A nanobody against an archaeal winged helix protein

A phenylalanine flanked by two glutamates marks the site, which lies on a strand and the end of a nearby helix in an ArnR1-like winged helix-turn-helix domain-containing protein from unclassified Candidatus Bathyarchaeota. All structures and binding effects here are computed, and none was measured in an experiment.

Target sequence: MNRLLKLYRWRETCVHRNVSESFPSSSEKRSRIRLCLDVLRTISRGVAKPTNIMYRSNLSWGTLMRILDLLTEEGLVEFEIIGKRKIYRITRKGLDTLEYYRKIEEIFMSIE

Starting nanobody: QVQLVESGGGLVQAGGSLRLSCAASGRTDDIYAMGWFRQAPGKEREFVAAITSSGGRTYYADSVKGRFTISRDNAKNTVYLQMNSLKPEDTAVYYCAAVNRGSARYWEASLYNYWGQGTQVTVSS

A model of the two together, with the target as the first chain:
Amino acid sequence: MNRLLKLYRWRETCVHRNVSESFPSSSEKRSRIRLCLDVLRTISRGVAKPTNIMYRSNLSWGTLMRILDLLTEEGLVEFEIIGKRKIYRITRKGLDTLEYYRKIEEIFMSIE
Amino acid sequence: QVQLVESGGGLVQAGGSLRLSCAASGRTDDIYAMGWFRQAPGKEREFVAAITSSGGRTYYADSVKGRFTISRDNAKNTVYLQMNSLKPEDTAVYYCAAVNRGSARYWEASLYNYWGQGTQVTVSS
């Protein structure tokens, strides 16, 4: 139960950044969730500098900064400021979140 | 090289209010979050409240939720702790702290790089 609640809160946070009062398309919602997961995966592979994360994720700077703030607030990543730069790393919670989402994706792919 | 100076402490009767201020100076562009900790005689230092530089996200210890409010001014160099409905248990030295790291663990004193000298708050019955 607690793991499902954490997943639901994470989904709401990522989706909430761009939620319209009207019914957003399912491809728009999935795209926002996938962007957050892509950034988290990129950091999990050791990409720590925001400019490198931006290139690997093919995101605008503004969009990347919003995602990184969200991931930090949810405890999925952490950073240190060295000079004037933020250097990111994934947390234990971030790794668990990636694994949990991978398991859910496997279930749905096996249903097809 | 960040210097933190607290003010606003003092003696107040139970049920009363105080407002603490913390002014940051020096290389403040590196500060990501600021917060308050407190230490009563014979007790370990405990987390009270924190606020981030961007977005203004706030965090509170359960013991102060609903009574204390942390805020910052537009300059981002001064934070305030409004303390309402004060209890004798709130008696402590209150320390301002600042950090140049982003983490969801703002309750951990070890996260914070810079500390003030503290200001005494005494709540009499």
């Amino acid at each position: 139960m607690n793991r499902l609640l954490k997943l639901y809160r994470w989904r709401e946070t990522c989706v909430h950044r761009n939620v319209s009062e009207s019914f957003p398309s399912s491809s728009e919602k999935r795209s926002r969730i996938r962007l957050c997961l892509d950034v988290l995966r990129t950091i999990s592979r050791g990409v720590a500098k925001p400019t490198n994360i931006m290139y690997r994720s093919n995101l605008s700077w503004g969009t990347l900064m919003r995602i990184l703030d969200l991931l930090t607030e949810e405890g999925l990543v952490e950073f240190e400021i060295i000079g004037k730069r933020k250097i990111y790393r994934i947390t234990r919670k971030g790794l668990d979140t990636l694994e949990y989402y991978r398991k859910i994706e496997e279930i749905f792919m096996s249903i097809e | 090289q960040v210097q933190l100076v607290e003010s606003g402490g003092g003696l107040v009767q139970a049920g009363g209010s105080l407002r603490l201020s913390c002014a940051a100076s020096g290389r403040t562009d590196d500060i990501y979050a600021m917060g308050w900790f407190r230490q009563a005689p014979g007790k370990e230092r405990e987390f009270v409240a924190a606020i981030t530089s961007s977005g203004g996200r706030t965090y509170y210890a359960d013991s102060v939720k609903g009574r204390f409010t942390i805020s910052r001014d537009n300059a981002k160099n001064t934070v305030y702790l409004q303390m309402n409905s004060l209890k004798p248990e709130d008696t402590a030295v209150y320390y301002c702290a600042a950090v140049n790291r982003g983490s969801a663990r703002y309750w951990e004193a070890s996260l914070y790089n810079y500390w003030g000298q503290g200001t005494q708050v005494t709540v009499s019955s």

Numbering runs sequentially along each chain, without an antibody scheme. At the start, the binder's CDR3 lies along the target strand, with backbone hydrogen bonds from Gly102 to target Phe79 and from Asn100 to target Ile81. Binder Arg101 rests against target Glu80, while binder Ser103 touches target Glu78 and binder Arg105 forms a salt bridge with it. Tyr32 in CDR1 meets target Phe79, and Arg57 in CDR2 pairs with Glu73 on the target helix. Each trial is compared with the baseline, the best design up to that point.

What happens with tyrosine in place of Trp107 in CDR3? The nanobody is predicted to bind better. Neither aromatic side chain makes lasting contact with the target, so the contacts do not explain the gain. A smaller ring might suit the loop's own shape, but that is conjecture. Tyr107 enters the baseline.

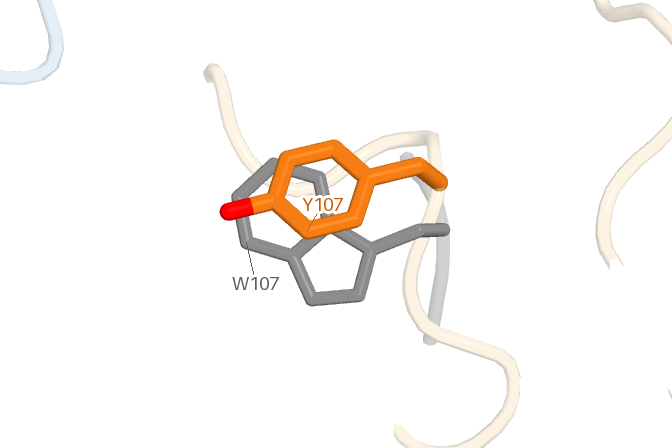
Tyrosine in place of binder Trp107, with no target residue near enough to draw; close-ups show old side chains in gray, new ones in orange and target residues in blue. Here and below, any dashes link polar atoms that lie close in one sampled model; the description keeps to bonds found in a majority of the models.

How does the design fare with histidine in place of Asp29 in CDR1 and leucine in place of Gly102 in CDR3? It is a much poorer predicted binder. Asp29 had touched target Lys84, and Gly102 had bonded to the backbone of target Phe79, but the variant has no reliable pose. Leucine may crowd the paired backbones, or histidine may be a poor partner for lysine. The trial cannot separate the two, and neither is kept.

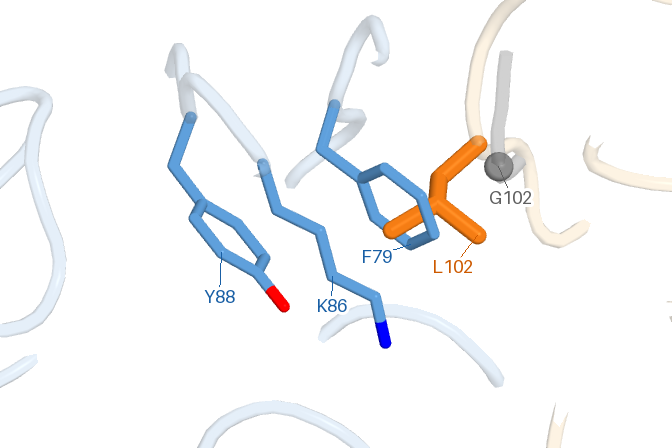
Leucine in place of binder Gly102, overlaid on the earlier pose, with target Phe79, Lys86 and Tyr88.

What does asparagine in place of Tyr32 in CDR1 do? The modelled interaction gets stronger. Like tyrosine, asparagine lies against target Phe79 and Ile81, so these contacts do not need an aromatic ring. Elsewhere, binder Asp29 gains a salt bridge to target Lys84, and binder Arg105 is no longer close to the like charge of target Arg89. The shorter side chain may let the loops settle more comfortably. Asn32 is carried forward.

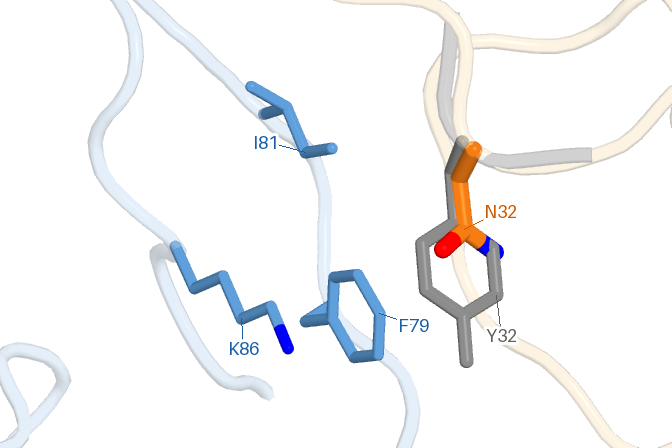
Asparagine in place of binder Tyr32, with target Phe79, Ile81 and Lys86.

What follows from methionine in place of Asn32 together with glutamine in place of Asn100 in CDR3? The result is a large predicted loss. Asn32 had rested on target Phe79 and Ile81, and Asn100 had bonded to the Ile81 backbone, whereas the variant cannot be placed with confidence. Both replacements are longer and could disturb the fit along the strand, though either might be responsible. Both asparagines stay.

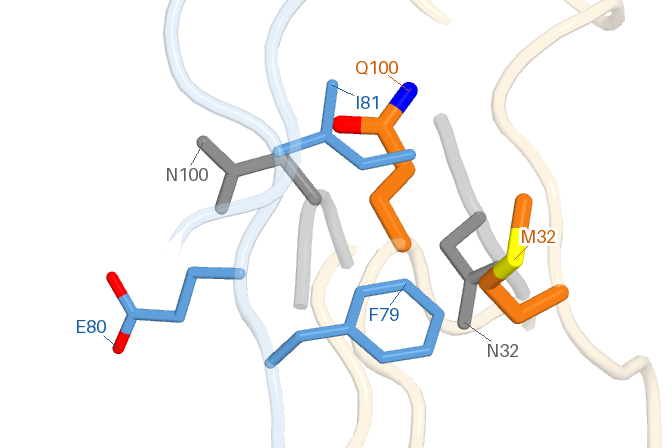
Methionine in place of binder Asn32 and glutamine in place of Asn100, with target Phe79, Glu80 and Ile81.

What is the effect of serine in place of Asp30 in CDR1 and leucine in place of Ser53 in CDR2? The pair is expected to enhance affinity. Position 30 touches target Ile81 before and after, and position 53 has no persistent target contact in either form. A neutral serine may be an easier neighbor for the hydrophobic isoleucine than a charged aspartate, but neither mutation can be credited alone. Both join the baseline.

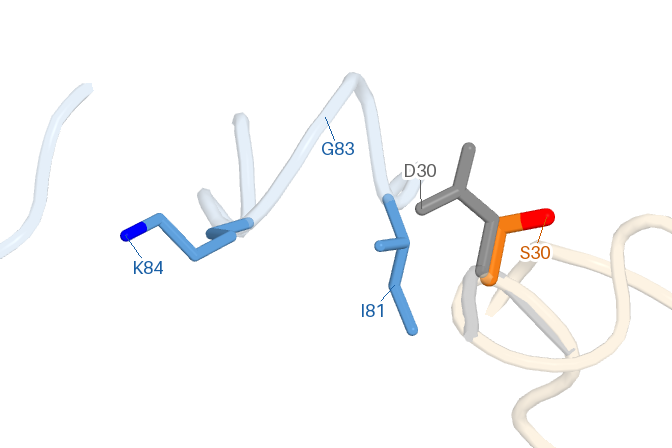
Serine in place of binder Asp30, with target Ile81, Gly83 and Lys84.

What comes of alanine in place of Gly102 and serine in place of Ala104, both in CDR3? This variant is predicted to bind far worse. In the baseline, Gly102 pairs with target Phe79, and Ala104 just brushes the target from Thr72 to Gly75. With the mutations, no dependable pose emerges. Adding only a methyl and a hydroxyl has a large effect, which suggests a tight fit or a sensitive loop shape, without showing which position matters. Both are dropped.

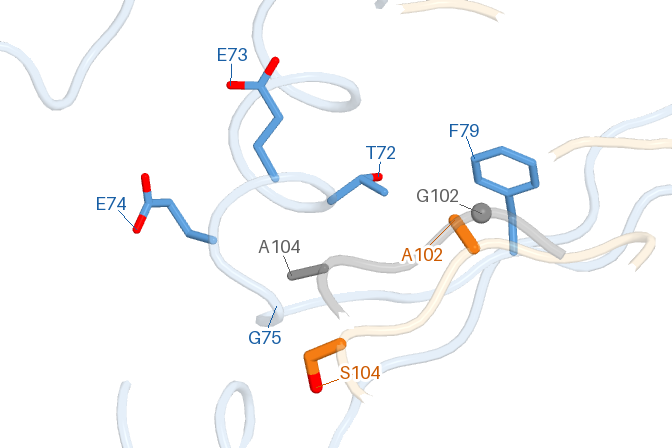
Alanine in place of binder Gly102 and serine in place of Ala104, with target Thr72, Glu73, Glu74, Gly75 and Phe79.

How about glycine in place of Ala104 and histidine in place of Arg105 in CDR3? The modelled interaction gets much weaker. Gly104 gains a backbone hydrogen bond to target Thr72. However, Arg105 had formed a salt bridge with target Glu78, albeit near target Arg89, and the shorter, mostly neutral histidine holds no steady contact. Binder Ser103 also loses its hydrogen bond and packing with Glu78. Letting go of that glutamate plausibly outweighs the new bond, though the two mutations are not tested apart. The baseline stands.

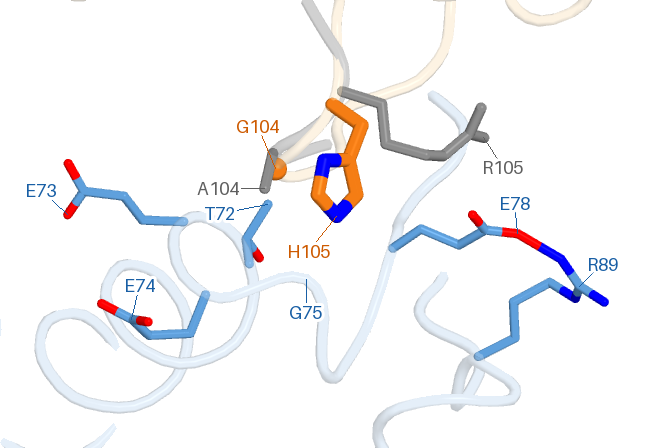
Glycine in place of binder Ala104 and histidine in place of Arg105, with target Thr72, Glu73, Glu74, Gly75, Glu78 and Arg89.

What does isoleucine in place of Thr52 in CDR2 bring? Predicted binding is about the same. Neither residue engages the target steadily, so trading a hydroxyl for more hydrocarbon has no evident partner to affect. Thr52 is retained.

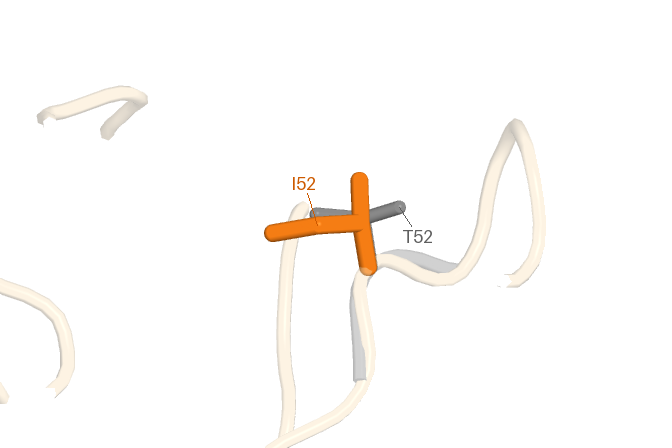
Isoleucine in place of binder Thr52, with no target residue close enough to show.

What happens with threonine in place of Val99 and aspartate in place of Glu108 in CDR3? Together they give a predicted gain. Neither position has a lasting target contact before or after, but binder Asn100 now packs against target Glu80. A small adjustment of the loop could account for this, with either mutation or both behind it. Thr99 and Asp108 are carried forward.

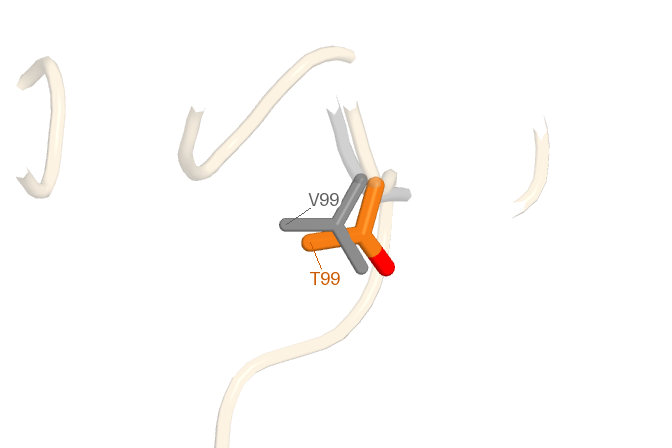
Threonine in place of binder Val99, with no target residue within drawing range.

How does arginine in place of Gly102 in CDR3 perform? It is expected to reduce affinity sharply. Glycine had made the backbone hydrogen bond to target Phe79, and the arginine variant has no trustworthy pose. This mutation comes alone, so the loss belongs to position 102, even though a positive charge might seem suited to an acidic site. Together with the leucine and alanine trials, it suggests that there is no room for a side chain, or that the loop needs glycine's backbone freedom. Gly102 stays.

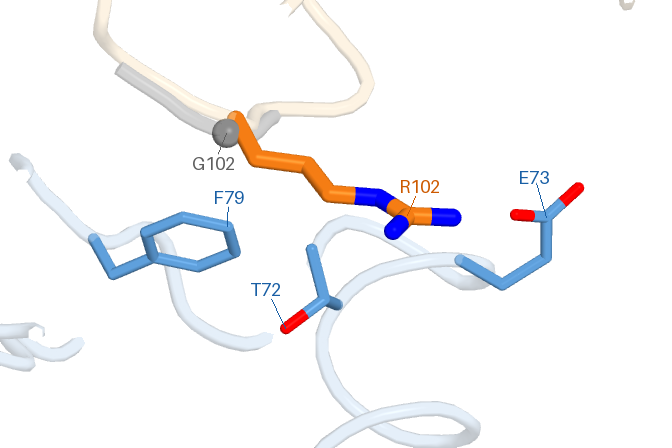
Arginine in place of binder Gly102, with target Thr72, Glu73 and Phe79.

What results from leucine in place of Asn32 in CDR1? The design becomes a far poorer predicted binder. Asparagine touches target Phe79 in this baseline, and leucine reaches Ile81 as well. Yet binder Arg57 stops packing against target Glu73, and binder Arg101 trades its salt bridge with target Glu78 for one with Glu80. Extra hydrophobic contact thus seems to come at the cost of a shifted interface. Size alone is an unlikely cause, since the larger tyrosine was workable earlier; a polar group, which leucine and methionine lack, may matter. Asn32 remains.

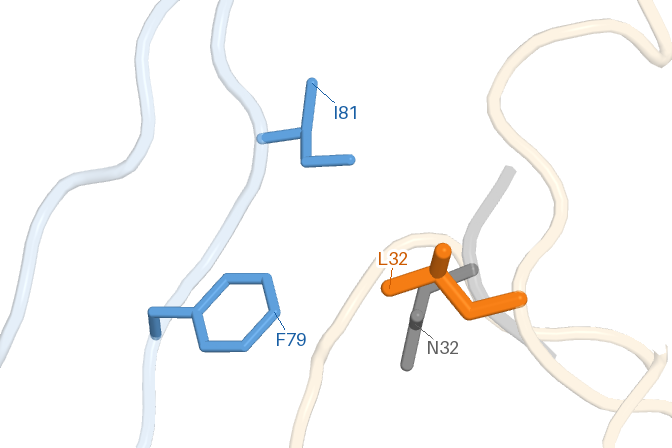
Leucine in place of binder Asn32, with target Phe79 and Ile81.

What about asparagine in place of Ser54 in CDR2 and lysine in place of Gly102 in CDR3? The predicted loss is large, and the pose becomes uncertain. Ser54 had no steady target contact, whereas Gly102 bonded to the backbone of target Phe79. Given the result for arginine alone, lysine is the likelier cause, although Asn54 is not tested separately. Neither is adopted.

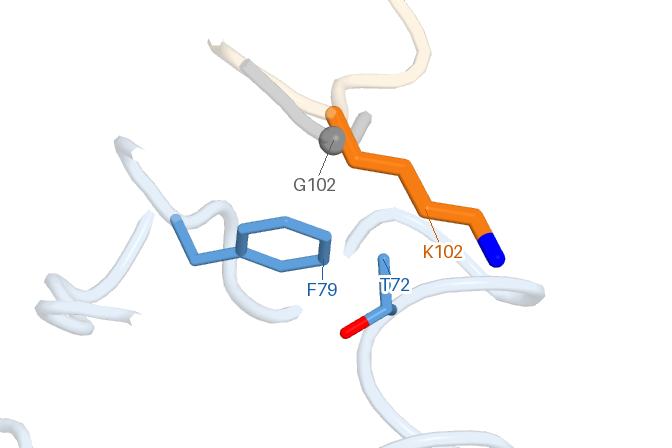
Lysine in place of binder Gly102, with target Thr72 and Phe79.

What is the outcome of isoleucine in place of Thr52 combined with serine in place of Gly55, both in CDR2? The modelled interaction is essentially unchanged. Neither position holds on to the target in either design. Unlike Gly102, this glycine seems able to accept a small side chain. The baseline is kept.

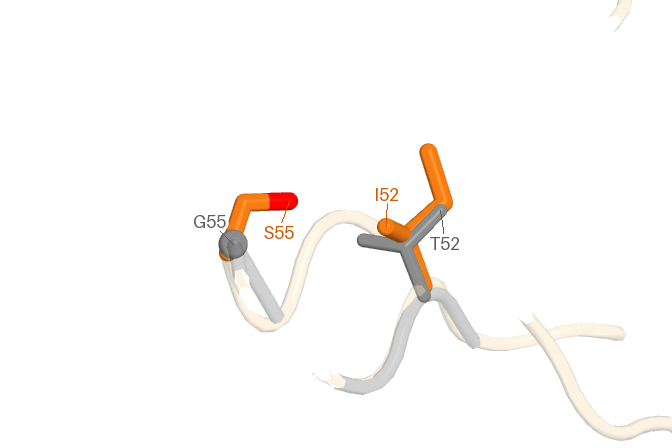
Serine in place of binder Gly55 and isoleucine in place of Thr52, with the old binder overlaid on the new pose and no target residue near enough to draw.

How does lysine in place of Ser103 in CDR3 turn out? The nanobody is predicted to bind much worse. Serine both packs against target Glu78 and hydrogen bonds to it, while lysine keeps only the packing. Binder Arg101 and Arg105 lose their salt bridges to Glu78, and binder Asn100 no longer packs on target Glu80. A long, positive side chain between the arginines probably disrupts an arrangement that the small hydroxyl supports. Ser103 is retained.

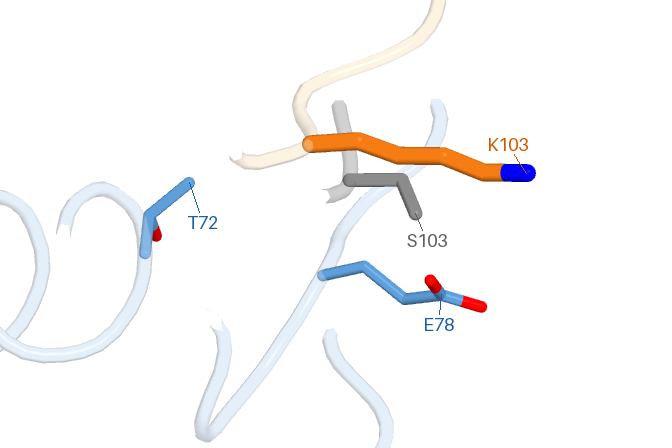
Lysine in place of binder Ser103, with target Thr72 and Glu78.

What does aspartate in place of Asn100 in CDR3 do? It is expected to reduce affinity. The backbone pairing with target Ile81 survives, but asparagine's additional hydrogen bond to that backbone goes, as do its hydrogen bond and packing with target Glu80. Aspartate has nearly the same shape, yet lacks the amide donor and puts a negative charge beside Glu80, which likely explains the loss. Asn100 stays.

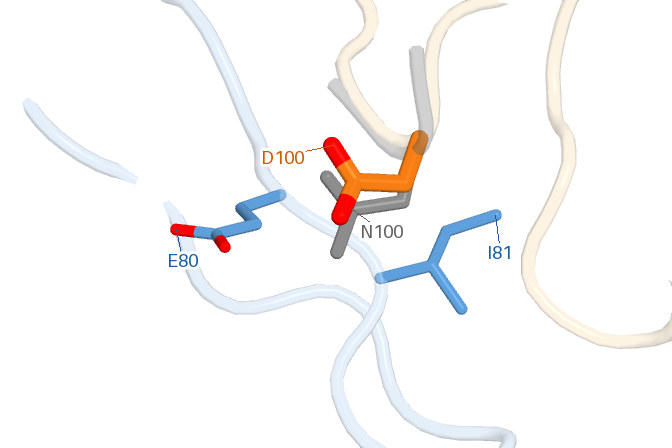
Aspartate in place of binder Asn100, with target Glu80 and Ile81.

What follows from serine in place of Gly55 in CDR2 and glutamine in place of Ala109 in CDR3? Predicted affinity holds roughly level. Neither position makes sustained target contact before or after. Binder Arg101 loses its salt bridge to target Glu78, which suggests that this particular pairing is not essential. The baseline does not change.

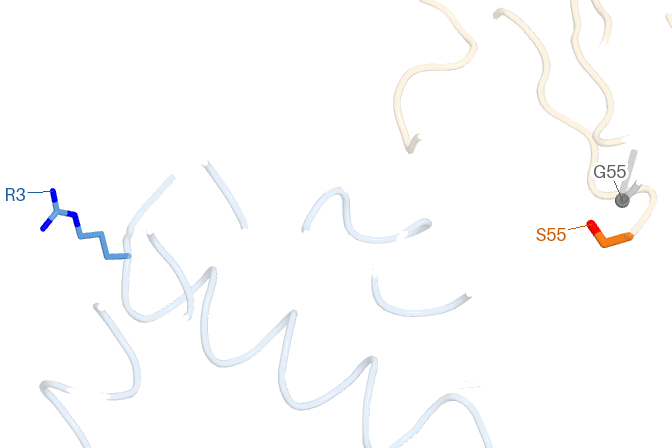
Serine in place of binder Gly55, with target Arg3.

The best design overall carries Ser30, Asn32, Leu53, Thr99, Tyr107 and Asp108. It is predicted to bind far better than the starting nanobody, with moderate confidence in the modelled interface.

Final nanobody: QVQLVESGGGLVQAGGSLRLSCAASGRTDSINAMGWFRQAPGKEREFVAAITLSGGRTYYADSVKGRFTISRDNAKNTVYLQMNSLKPEDTAVYYCAATNRGSARYYDASLYNYWGQGTQVTVSS

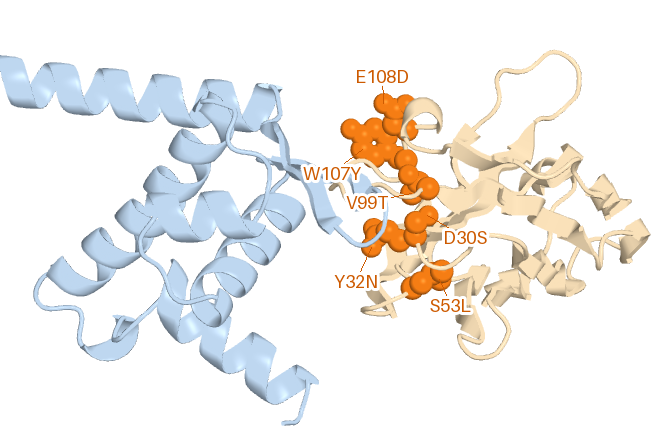
The final complex, with the target in pale blue, the binder in pale orange and side chains that differ from the start as orange spheres.

For this target, the predictions favor a CDR3 that pairs its backbone with target Phe79 and Ile81. That calls for glycine at binder position 102 and a short, neutral amide at 100, able to hydrogen bond with target Glu80 and the Ile81 backbone. Target Glu78 is best met by a small hydroxyl at binder position 103, with arginines at 101 and 105, while binder Arg57 pairs with target Glu73. In CDR1, the favored designs set small polar residues at 30 and 32 against target Ile81 and Phe79, respectively. Positions without steady target contact leave room for adjustment and can bring indirect gains. The predictions argue against any side chain at 102, lysine at 103, a negative charge at 100, an aliphatic side chain at 32, and changes that pull CDR3 away from target Glu78.